Engineer: A methionine sits between two tyrosines on a loop of our target, a bacterial DUF1801 domain-containing protein. The binder is a nanobody, numbered sequentially along its chain.

Target: MLKCNTIDEYIEQTPKDVQIILRKVRKLISELAPEASEKMAYGLATFYLNGNLVHFGAMKNHLGFYPSPSGIKAFEKELEGKYMYSKGAIQFPYDQEIPYELIGRITRFRIKENRSKD

Starting nanobody: QVQLVESGGGLVQAGGSLRLSCAASGFTVSDYQMGWYRQAPGKQRELVAAIKSDGRTSYADFVKGRFTISRGNAKNTVYLQMNSLSVEDTAVYYCATAIDRGPLHFADFYWGQGTQVTVSS

Structure prediction before any mutation:
Amino acid sequence: MLKCNTIDEYIEQTPKDVQIILRKVRKLISELAPEASEKMAYGLATFYLNGNLVHFGAMKNHLGFYPSPSGIKAFEKELEGKYMYSKGAIQFPYDQEIPYELIGRITRFRIKENRSKD
Amino acid sequence: QVQLVESGGGLVQAGGSLRLSCAASGFTVSDYQMGWYRQAPGKQRELVAAIKSDGRTSYADFVKGRFTISRGNAKNTVYLQMNSLSVEDTAVYYCATAIDRGPLHFADFYWGQGTQVTVSS
């Protein structure tokens, strides 16, 4: 992937069918956190709200979603048996239906955490 | 560089067994989550089983106790023991891993090339 300065530029470099997914994820997050700013960080589309909120990006065969370790831990019961995940990342394969409702719930959890920081 | 190479697929009669192997290089299999996915023609790719770095395992509901994921740390290899196979298990099986990188635990996800499993009645 070429270096990108904006989420728009990042999305435009991805295949057309992936662009549809990324635009839906971006729209969902921006609607849940309208005061959050957008940037590219760590090579990923990034939302910032009193700290890093969530990241996402296009991988070869999956959408990567990065809600930080606390987001993973809070939703682990819903991830086990359905998705692979690490301490900070969840793999959503493109050839499965992307769970936008779940992504939204994890994002709301992260919004609550970031708003409660001093 | 990270590489995952699956083997052990083939043709097997219904009710039979197969053991799939995933040889890993470029990382240590016990340090990260490893998993098996499968994809039948015209169907969505679906998680079959996963093993976490601490050794805990999880399985998709359709497995119903028939499959066991394990790892051989000395051979840096992950296995899927498949028993009581039926025609619905016919698919390409893929090994996968999530490797944590950087200070925020961002992960790179990797897939193997797949191995064909065909179950005949």
């Amino acid at each position: 992937m070429l270096k990108c300065n904006t989420i728009d530029e990042y999305i435009e470099q991805t295949p057309k069918d992936v662009q549809i997914i990324l635009r839906k994820v971006r729209k969902l997050i921006s609607e849940l956190a309208p005061e959050a700013s957008e940037k590219m960080a760590y090579g990923l589309a990034t939302f910032y709200l009193n700290g890093n909120l969530v990241h996402f990006g296009a991988m070869k065969n999956h959408l990567g979603f990065y809600p930080s370790p606390s987001g993973i831990k809070a939703f682990e019961k819903e991830l086990e048996g359905k998705y692979m995940y690490s301490k900070g990342a969840i793999q959503f394969p493109y050839d499965q239906e992307i769970p936008y409702e779940l992504i939204g719930r994890i994002t709301r959890f992260r919004i609550k955490e970031n708003r409660s920081k001093d | 560089q990270v590489q995952l190479v699956e083997s052990g697929g083939g043709l097997v009669q219904a009710g039979g067994s197969l053991r799939l192997s995933c040889a890993a290089s470029g990382f240590t299999v016990s340090d990260y989550q490893m998993g098996w996915y499968r994809q039948a023609p015209g169907k969505q790719r679906e998680l079959v089983a996963a093993i976490k770095s601490d050794g805990r395992t999880s399985y998709a509901d359709f497995v119903k106790g028939r499959f066991t994921i394990s790892r051989g740390n000395a051979k840096n290899t992950v296995y899927l023991q498949m028993n009581s196979l039926s025609v619905e298990d016919t698919a390409v099986y893929y090994c996968a891993t999530a490797i944590d990188r950087g200070p925020l635990h961002f992960a790179d996800f990797y897939w193997g090339q797949g191995t064909q499993v065909t179950v005949s009645s």

Analyst: All the structures and binding outcomes here are computed rather than measured.

Engineer: The first round is Phe106Tyr in the binder's CDR3. The phenylalanine lies against the target's Tyr42, Leu44, His55 and Tyr66. What does a hydroxyl do?

Analyst: Predicted binding is essentially unchanged, so the starting design remains the baseline. The tyrosine meets target Met59 instead, suggesting that the original ring contacts are replaceable.

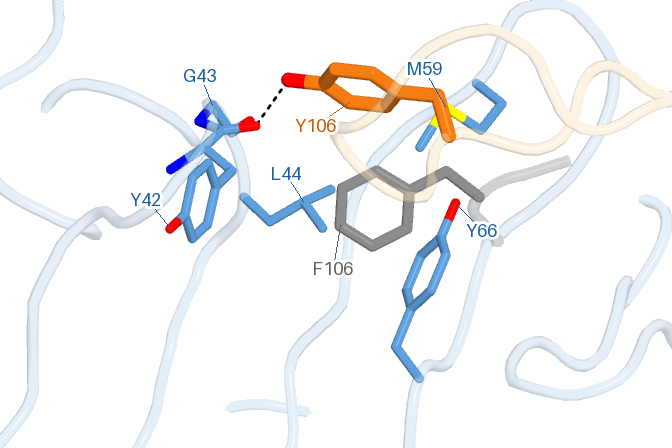
Phe106Tyr, with the old binder overlaid on the new pose, shows the old side chain in gray, the new in orange, and target Tyr42, Leu44, Met59 and Tyr66 in blue. Only one of the repeated predictions is pictured each time, with dashes for its possible hydrogen bonds; some don't hold up in repeat predictions, and the text doesn't count them.

Engineer: What about Gly102Arg/Leu104Gly in CDR3? Gly102 has no stable partner, while Leu104 touches target Tyr42.

Analyst: The pair makes little difference to predicted binding and is dropped. Neither new residue holds a contact, so the leucine's packing may be dispensable, though it is not tested alone.

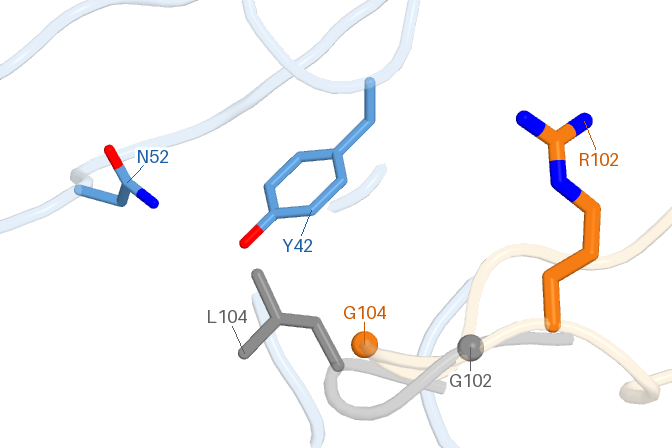
Gly102Arg/Leu104Gly is shown with target Tyr42 and Asn52.

Engineer: And Gln33Tyr/Ser58Lys? Gln33, in CDR1, rests on target Met84 and hydrogen-bonds to the Tyr85 backbone. Ser58, in CDR2, grazes target Gly81.

Analyst: Predicted binding is sharply reduced, and no reliable complex emerges. The ring may be too bulky beside Met84, but either mutation could be responsible.

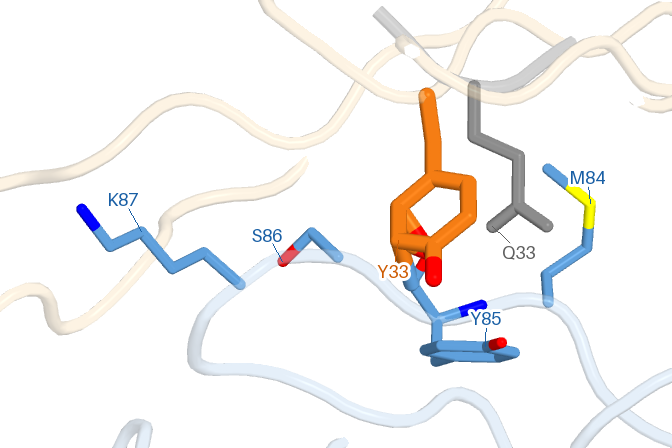
Gln33Tyr is shown with target Met84, Tyr85, Ser86 and Lys87.

Engineer: Asp100Glu/Asp108Glu lengthens two CDR3 acids. Asp100 hydrogen-bonds to target Ser86, and Asp108 has no lasting contact.

Analyst: This is predicted to bind better and becomes the baseline. Glu100 keeps the bond and also nestles against Ser86, while Glu108 brushes target Lys60 and His62. Binder Gln33 gains a hydrogen bond to target Gln91, although some polar contacts elsewhere disappear. Extra reach may help, but this round cannot divide the credit.

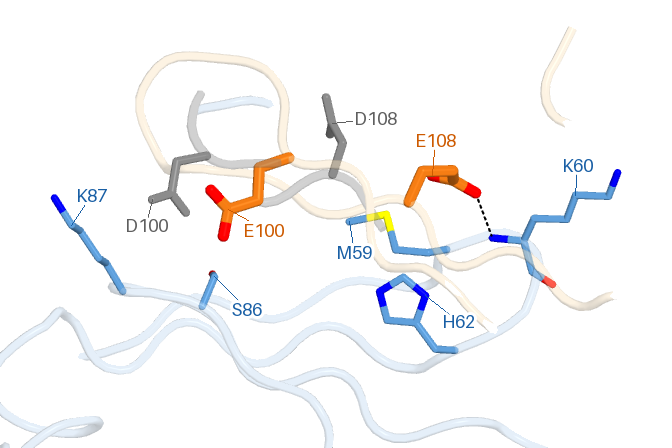
Asp100Glu/Asp108Glu appears with target Lys60, His62 and Ser86.

Engineer: How does Phe109Asn fare? This CDR3 ring contacts target His62, Met84, Gln91 and Pro93, and its backbone hydrogen-bonds to Asn61.

Analyst: It is expected to hurt badly. No dependable binding arrangement is found, probably because a small polar amide cannot replace such broad nonpolar packing.

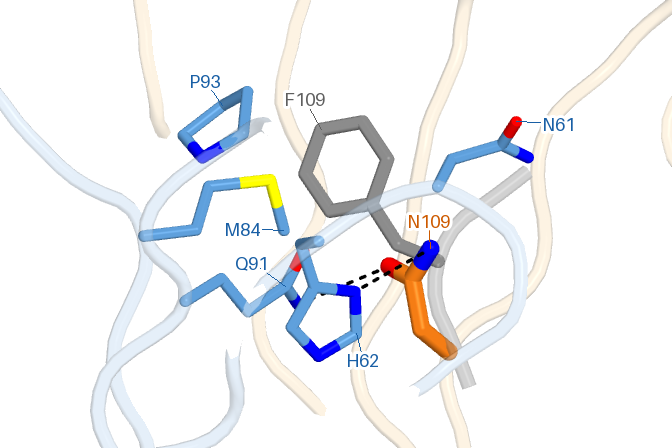
Phe109Asn is drawn among target Asn61, His62, Met84, Gln91 and Pro93.

Engineer: What of Gln33His? The glutamine now lies against target Met84 and Tyr85, bonding to the Tyr85 backbone and to Gln91.

Analyst: Predicted binding is reduced. Histidine preserves the packing and the backbone bond but loses the bond to Gln91. Its rigid ring may fit less readily than a flexible amide, though contacts elsewhere also shift.

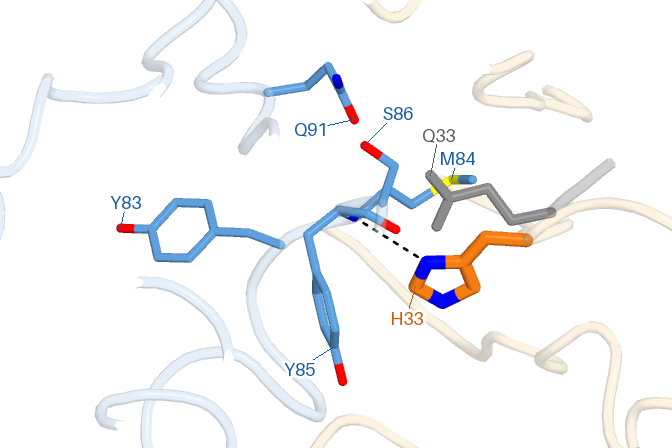
Gln33His is shown with target Met84, Tyr85 and Gln91.

Engineer: And Gln33Trp, starting from those same glutamine contacts?

Analyst: That variant is predicted to bind far worse and cannot be placed with confidence. The large indole probably crowds the target loop.

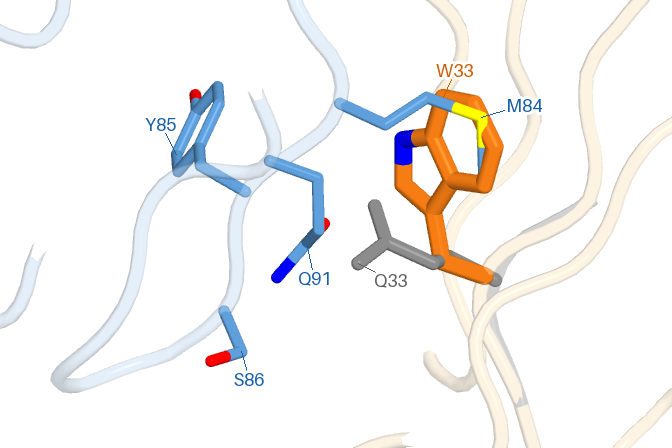
Gln33Trp is overlaid on the earlier design's pose beside target Met84, Tyr85, Ser86 and Gln91.

Engineer: Next is Arg56His/Glu108Ile. Arg56, in CDR2, forms a salt bridge with target Glu76, and Glu108 skims target Lys60 and His62.

Analyst: Together they are expected to hurt. His56 only grazes target Glu80, Ile108 finds no steady partner, and binder Gln33 loses its bond to Gln91. The missing salt bridge is a plausible cause, but it is not isolated.

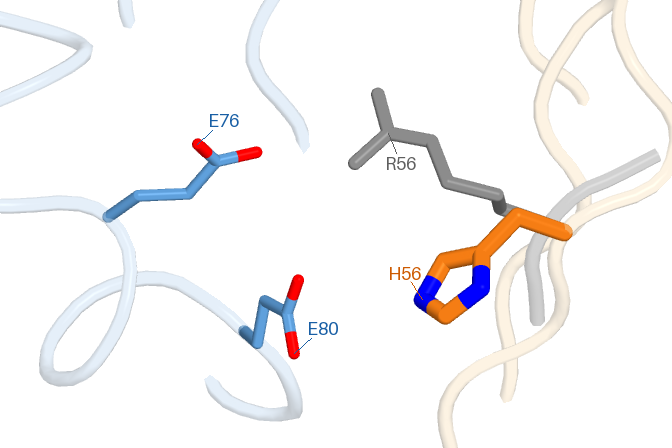
Arg56His appears with target Glu76 and Glu80.

Engineer: Gly35Leu adds a side chain in CDR1, where the glycine just reaches target Met84. What follows?

Analyst: Predicted binding falls steeply, with no trustworthy pose. Leucine likely takes up room that Met84 needs.

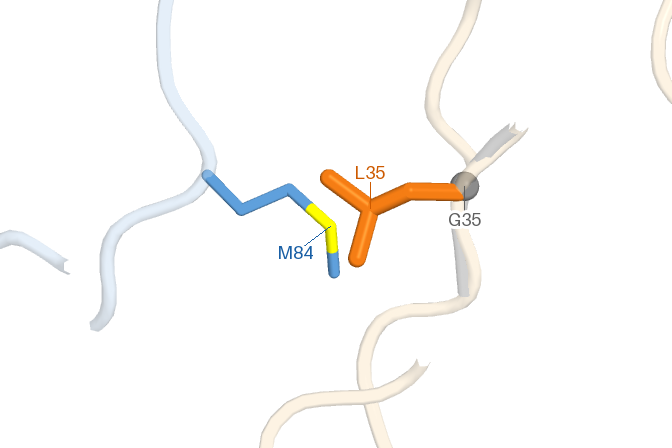
Gly35Leu is overlaid on the earlier design's pose beside target Met84.

Engineer: His105Gly removes a CDR3 side chain that lightly touches target Tyr66, Ser86 and Ala89.

Analyst: Predicted binding is improved, so Gly105 joins Glu100 and Glu108 in the baseline. Glycine makes no stable contact, and the contacts do not explain the gain. Perhaps the loop settles more easily.

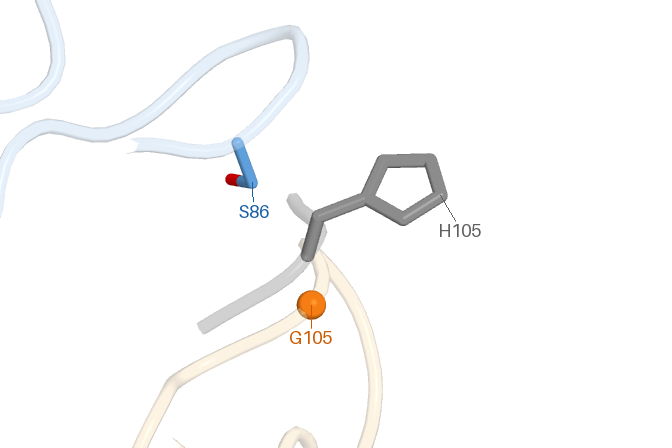
His105Gly is shown with target Ser86.

Engineer: What does Phe106Tyr do on this baseline, where the ring meets target Tyr42, Leu44 and Tyr66?

Analyst: It leaves predicted binding about level and is not kept. Tyrosine again trades those partners for target Met59, apparently an even exchange.

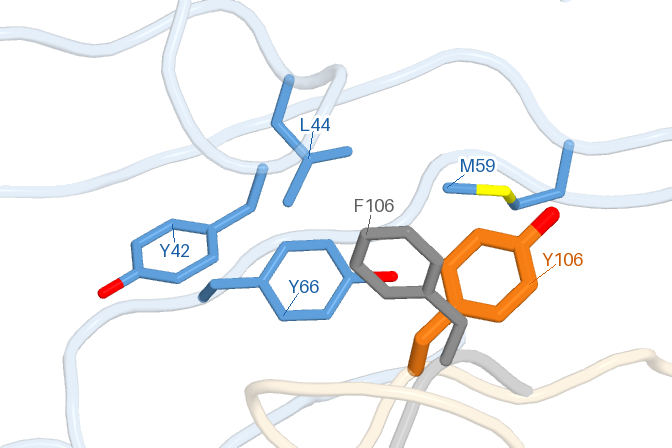
Phe106Tyr is drawn with target Tyr42, Leu44, Met59 and Tyr66.

Engineer: Consider Thr97Ser/Phe109Tyr in CDR3. Thr97 brushes target Met84, and Phe109 sits among target Asn61, His62, Met84, Gln91 and Pro93.

Analyst: Predicted binding is greatly reduced. Ser97 still brushes Met84, but Tyr109 loses Pro93 and Asn61, including the backbone hydrogen bond. The hydroxyl may displace a closely fitted ring, although the serine could contribute.

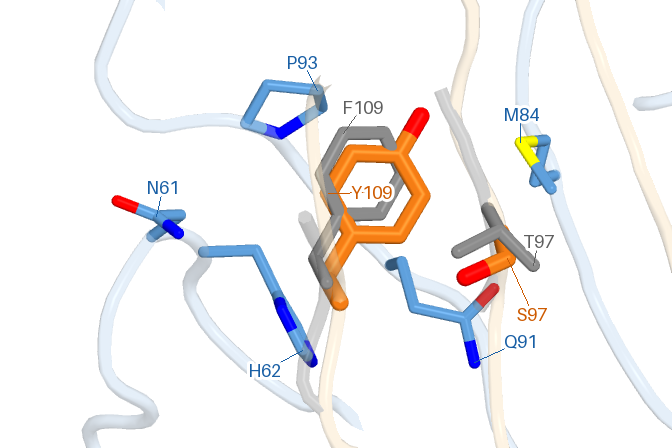
Thr97Ser/Phe109Tyr appears with target Asn61, His62, Met84, Gln91 and Pro93.

Engineer: And Gln33Lys? Here the glutamine touches target Met84 and bonds to the Tyr85 backbone.

Analyst: It is expected to hurt severely, and no convincing complex forms. Lysine brings a charge and cannot accept a hydrogen bond. Taken with the ring substitutions, this suggests that both size and neutral polar chemistry matter here.

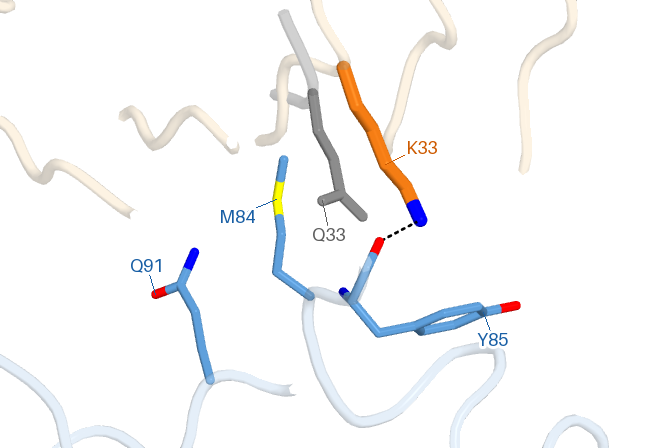
Gln33Lys is shown with target Met84, Tyr85 and Gln91.

Engineer: Ala96Ile enlarges a residue at the base of CDR3 that has only glancing contact with target Met84.

Analyst: The design is predicted to bind much worse. Isoleucine does press against Met84, but binder Phe109 loses its backbone bond to target Asn61. The added bulk may disturb the neighboring fit.

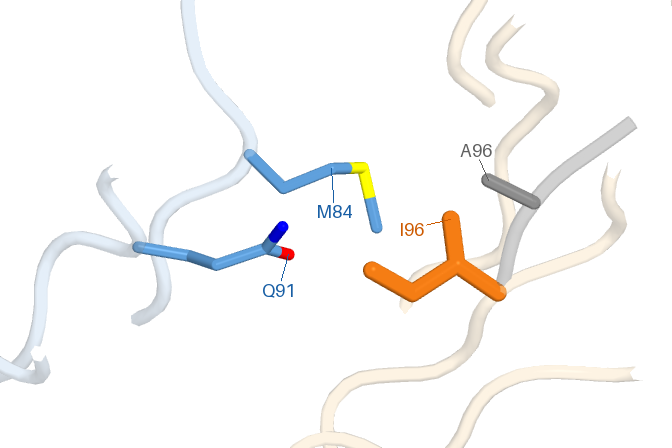
Ala96Ile is drawn beside target Met84 and Gln91.

Engineer: Glu100Asp restores the starting residue. At this point the glutamate only grazes target Ser86. Does its length matter?

Analyst: Shortening it reduces predicted binding. Aspartate grazes Ser86 too, so the contacts offer no clear reason. Still, this single reversal suggests that Glu100 contributes to the earlier paired gain.

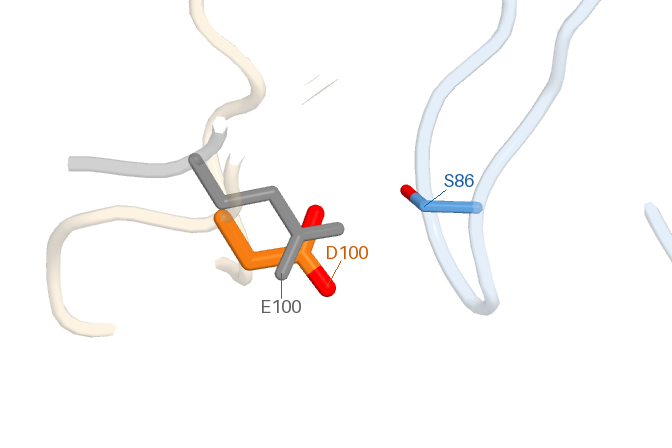
Glu100Asp appears beside target Ser86.

Engineer: What about Lys52Ser in CDR2? The lysine lies along target Tyr85 and hydrogen-bonds to its backbone.

Analyst: A large loss of binding is predicted. Serine keeps neither interaction, presumably because it is too short.

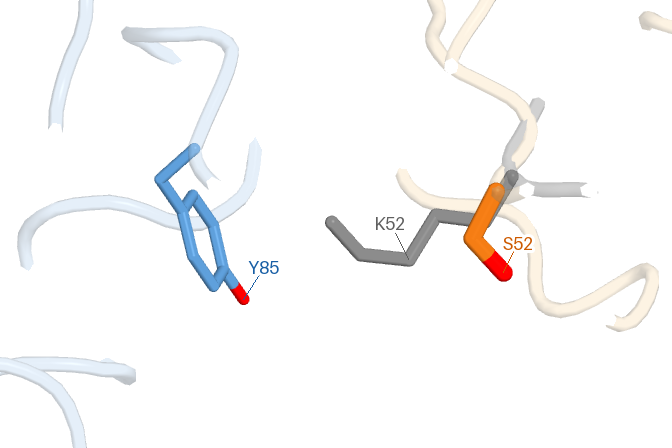
Lys52Ser is shown with target Tyr85.

Engineer: Phe106Glu puts an acid where the ring contacts target Tyr42, Leu44 and Tyr66.

Analyst: This is expected to help, and it enters the baseline. Glutamate retains only the Tyr66 contact, with no new salt bridge to account for the gain. As the tyrosine rounds suggest, the phenylalanine's packing seems inessential.

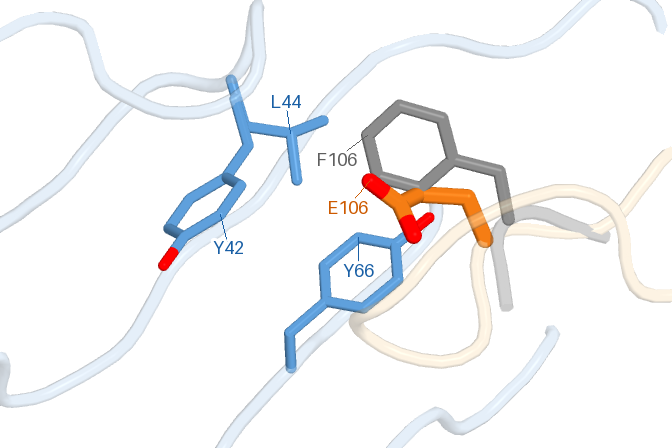
Phe106Glu is drawn with target Tyr42, Leu44 and Tyr66.

Engineer: And Lys52Trp, with the lysine still resting on target Tyr85 and bonding to its backbone?

Analyst: It is predicted to bind worse, so lysine stays. Tryptophan preserves both interactions, which may be why it costs less than serine. Lysine's flexibility, or its charge near target Glu76 and Glu80, could explain the remaining difference.

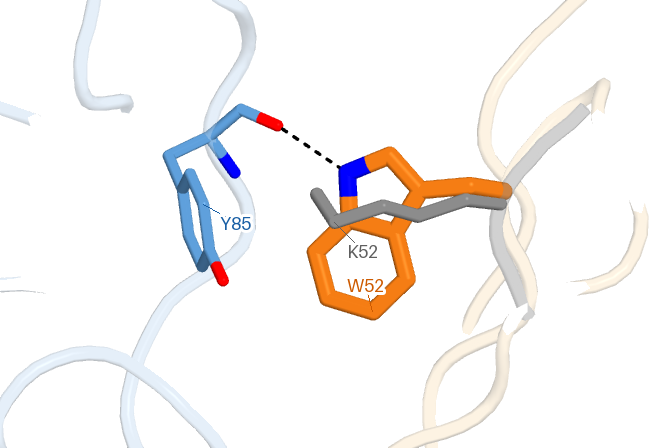
Lys52Trp appears beside target Tyr85.

Engineer: Which design comes out best overall?

Analyst: The one carrying Asp100Glu/His105Gly/Phe106Glu/Asp108Glu, all in CDR3. It is predicted to bind far better than the start, with a confidently modelled interface.

Final nanobody: QVQLVESGGGLVQAGGSLRLSCAASGFTVSDYQMGWYRQAPGKQRELVAAIKSDGRTSYADFVKGRFTISRGNAKNTVYLQMNSLSVEDTAVYYCATAIERGPLGEAEFYWGQGTQVTVSS

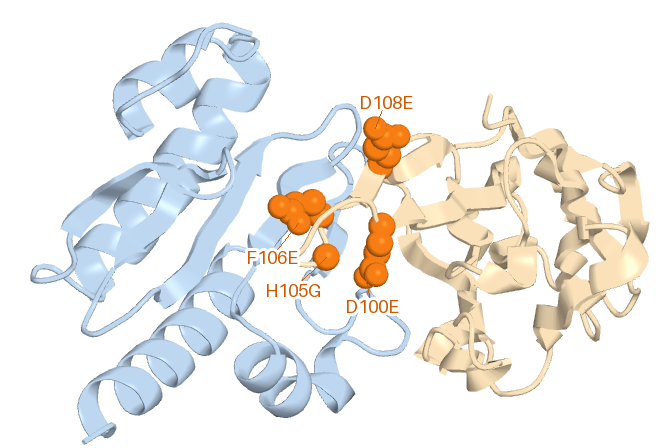
The whole final complex shows the target in pale blue and the binder in pale orange, with side chains that differ from the start as orange spheres.

Engineer: So what does this target want from a binder?

Analyst: The predictions favor a close fit around target Met84 and Tyr85. On the binder, that means a plain aromatic ring at Phe109, a neutral amide at Gln33, and a long, flexible hydrogen-bond donor at Lys52. Arg56 probably helps by pairing with target Glu76. The framework's Tyr37, Gln44, Arg45, Leu47 and Trp111 extend the interface, though no round tests them.

Within CDR3, the predictions prefer glutamate at 100 and 106 and glycine at 105, while Glu108 has no separately established benefit. They argue against bulk at binder Gly35 and Ala96, rings or a positive charge at 33, a short side chain at 52, and a small polar one at 109. Around the target's Met84, leaving room appears to matter as much as making contact.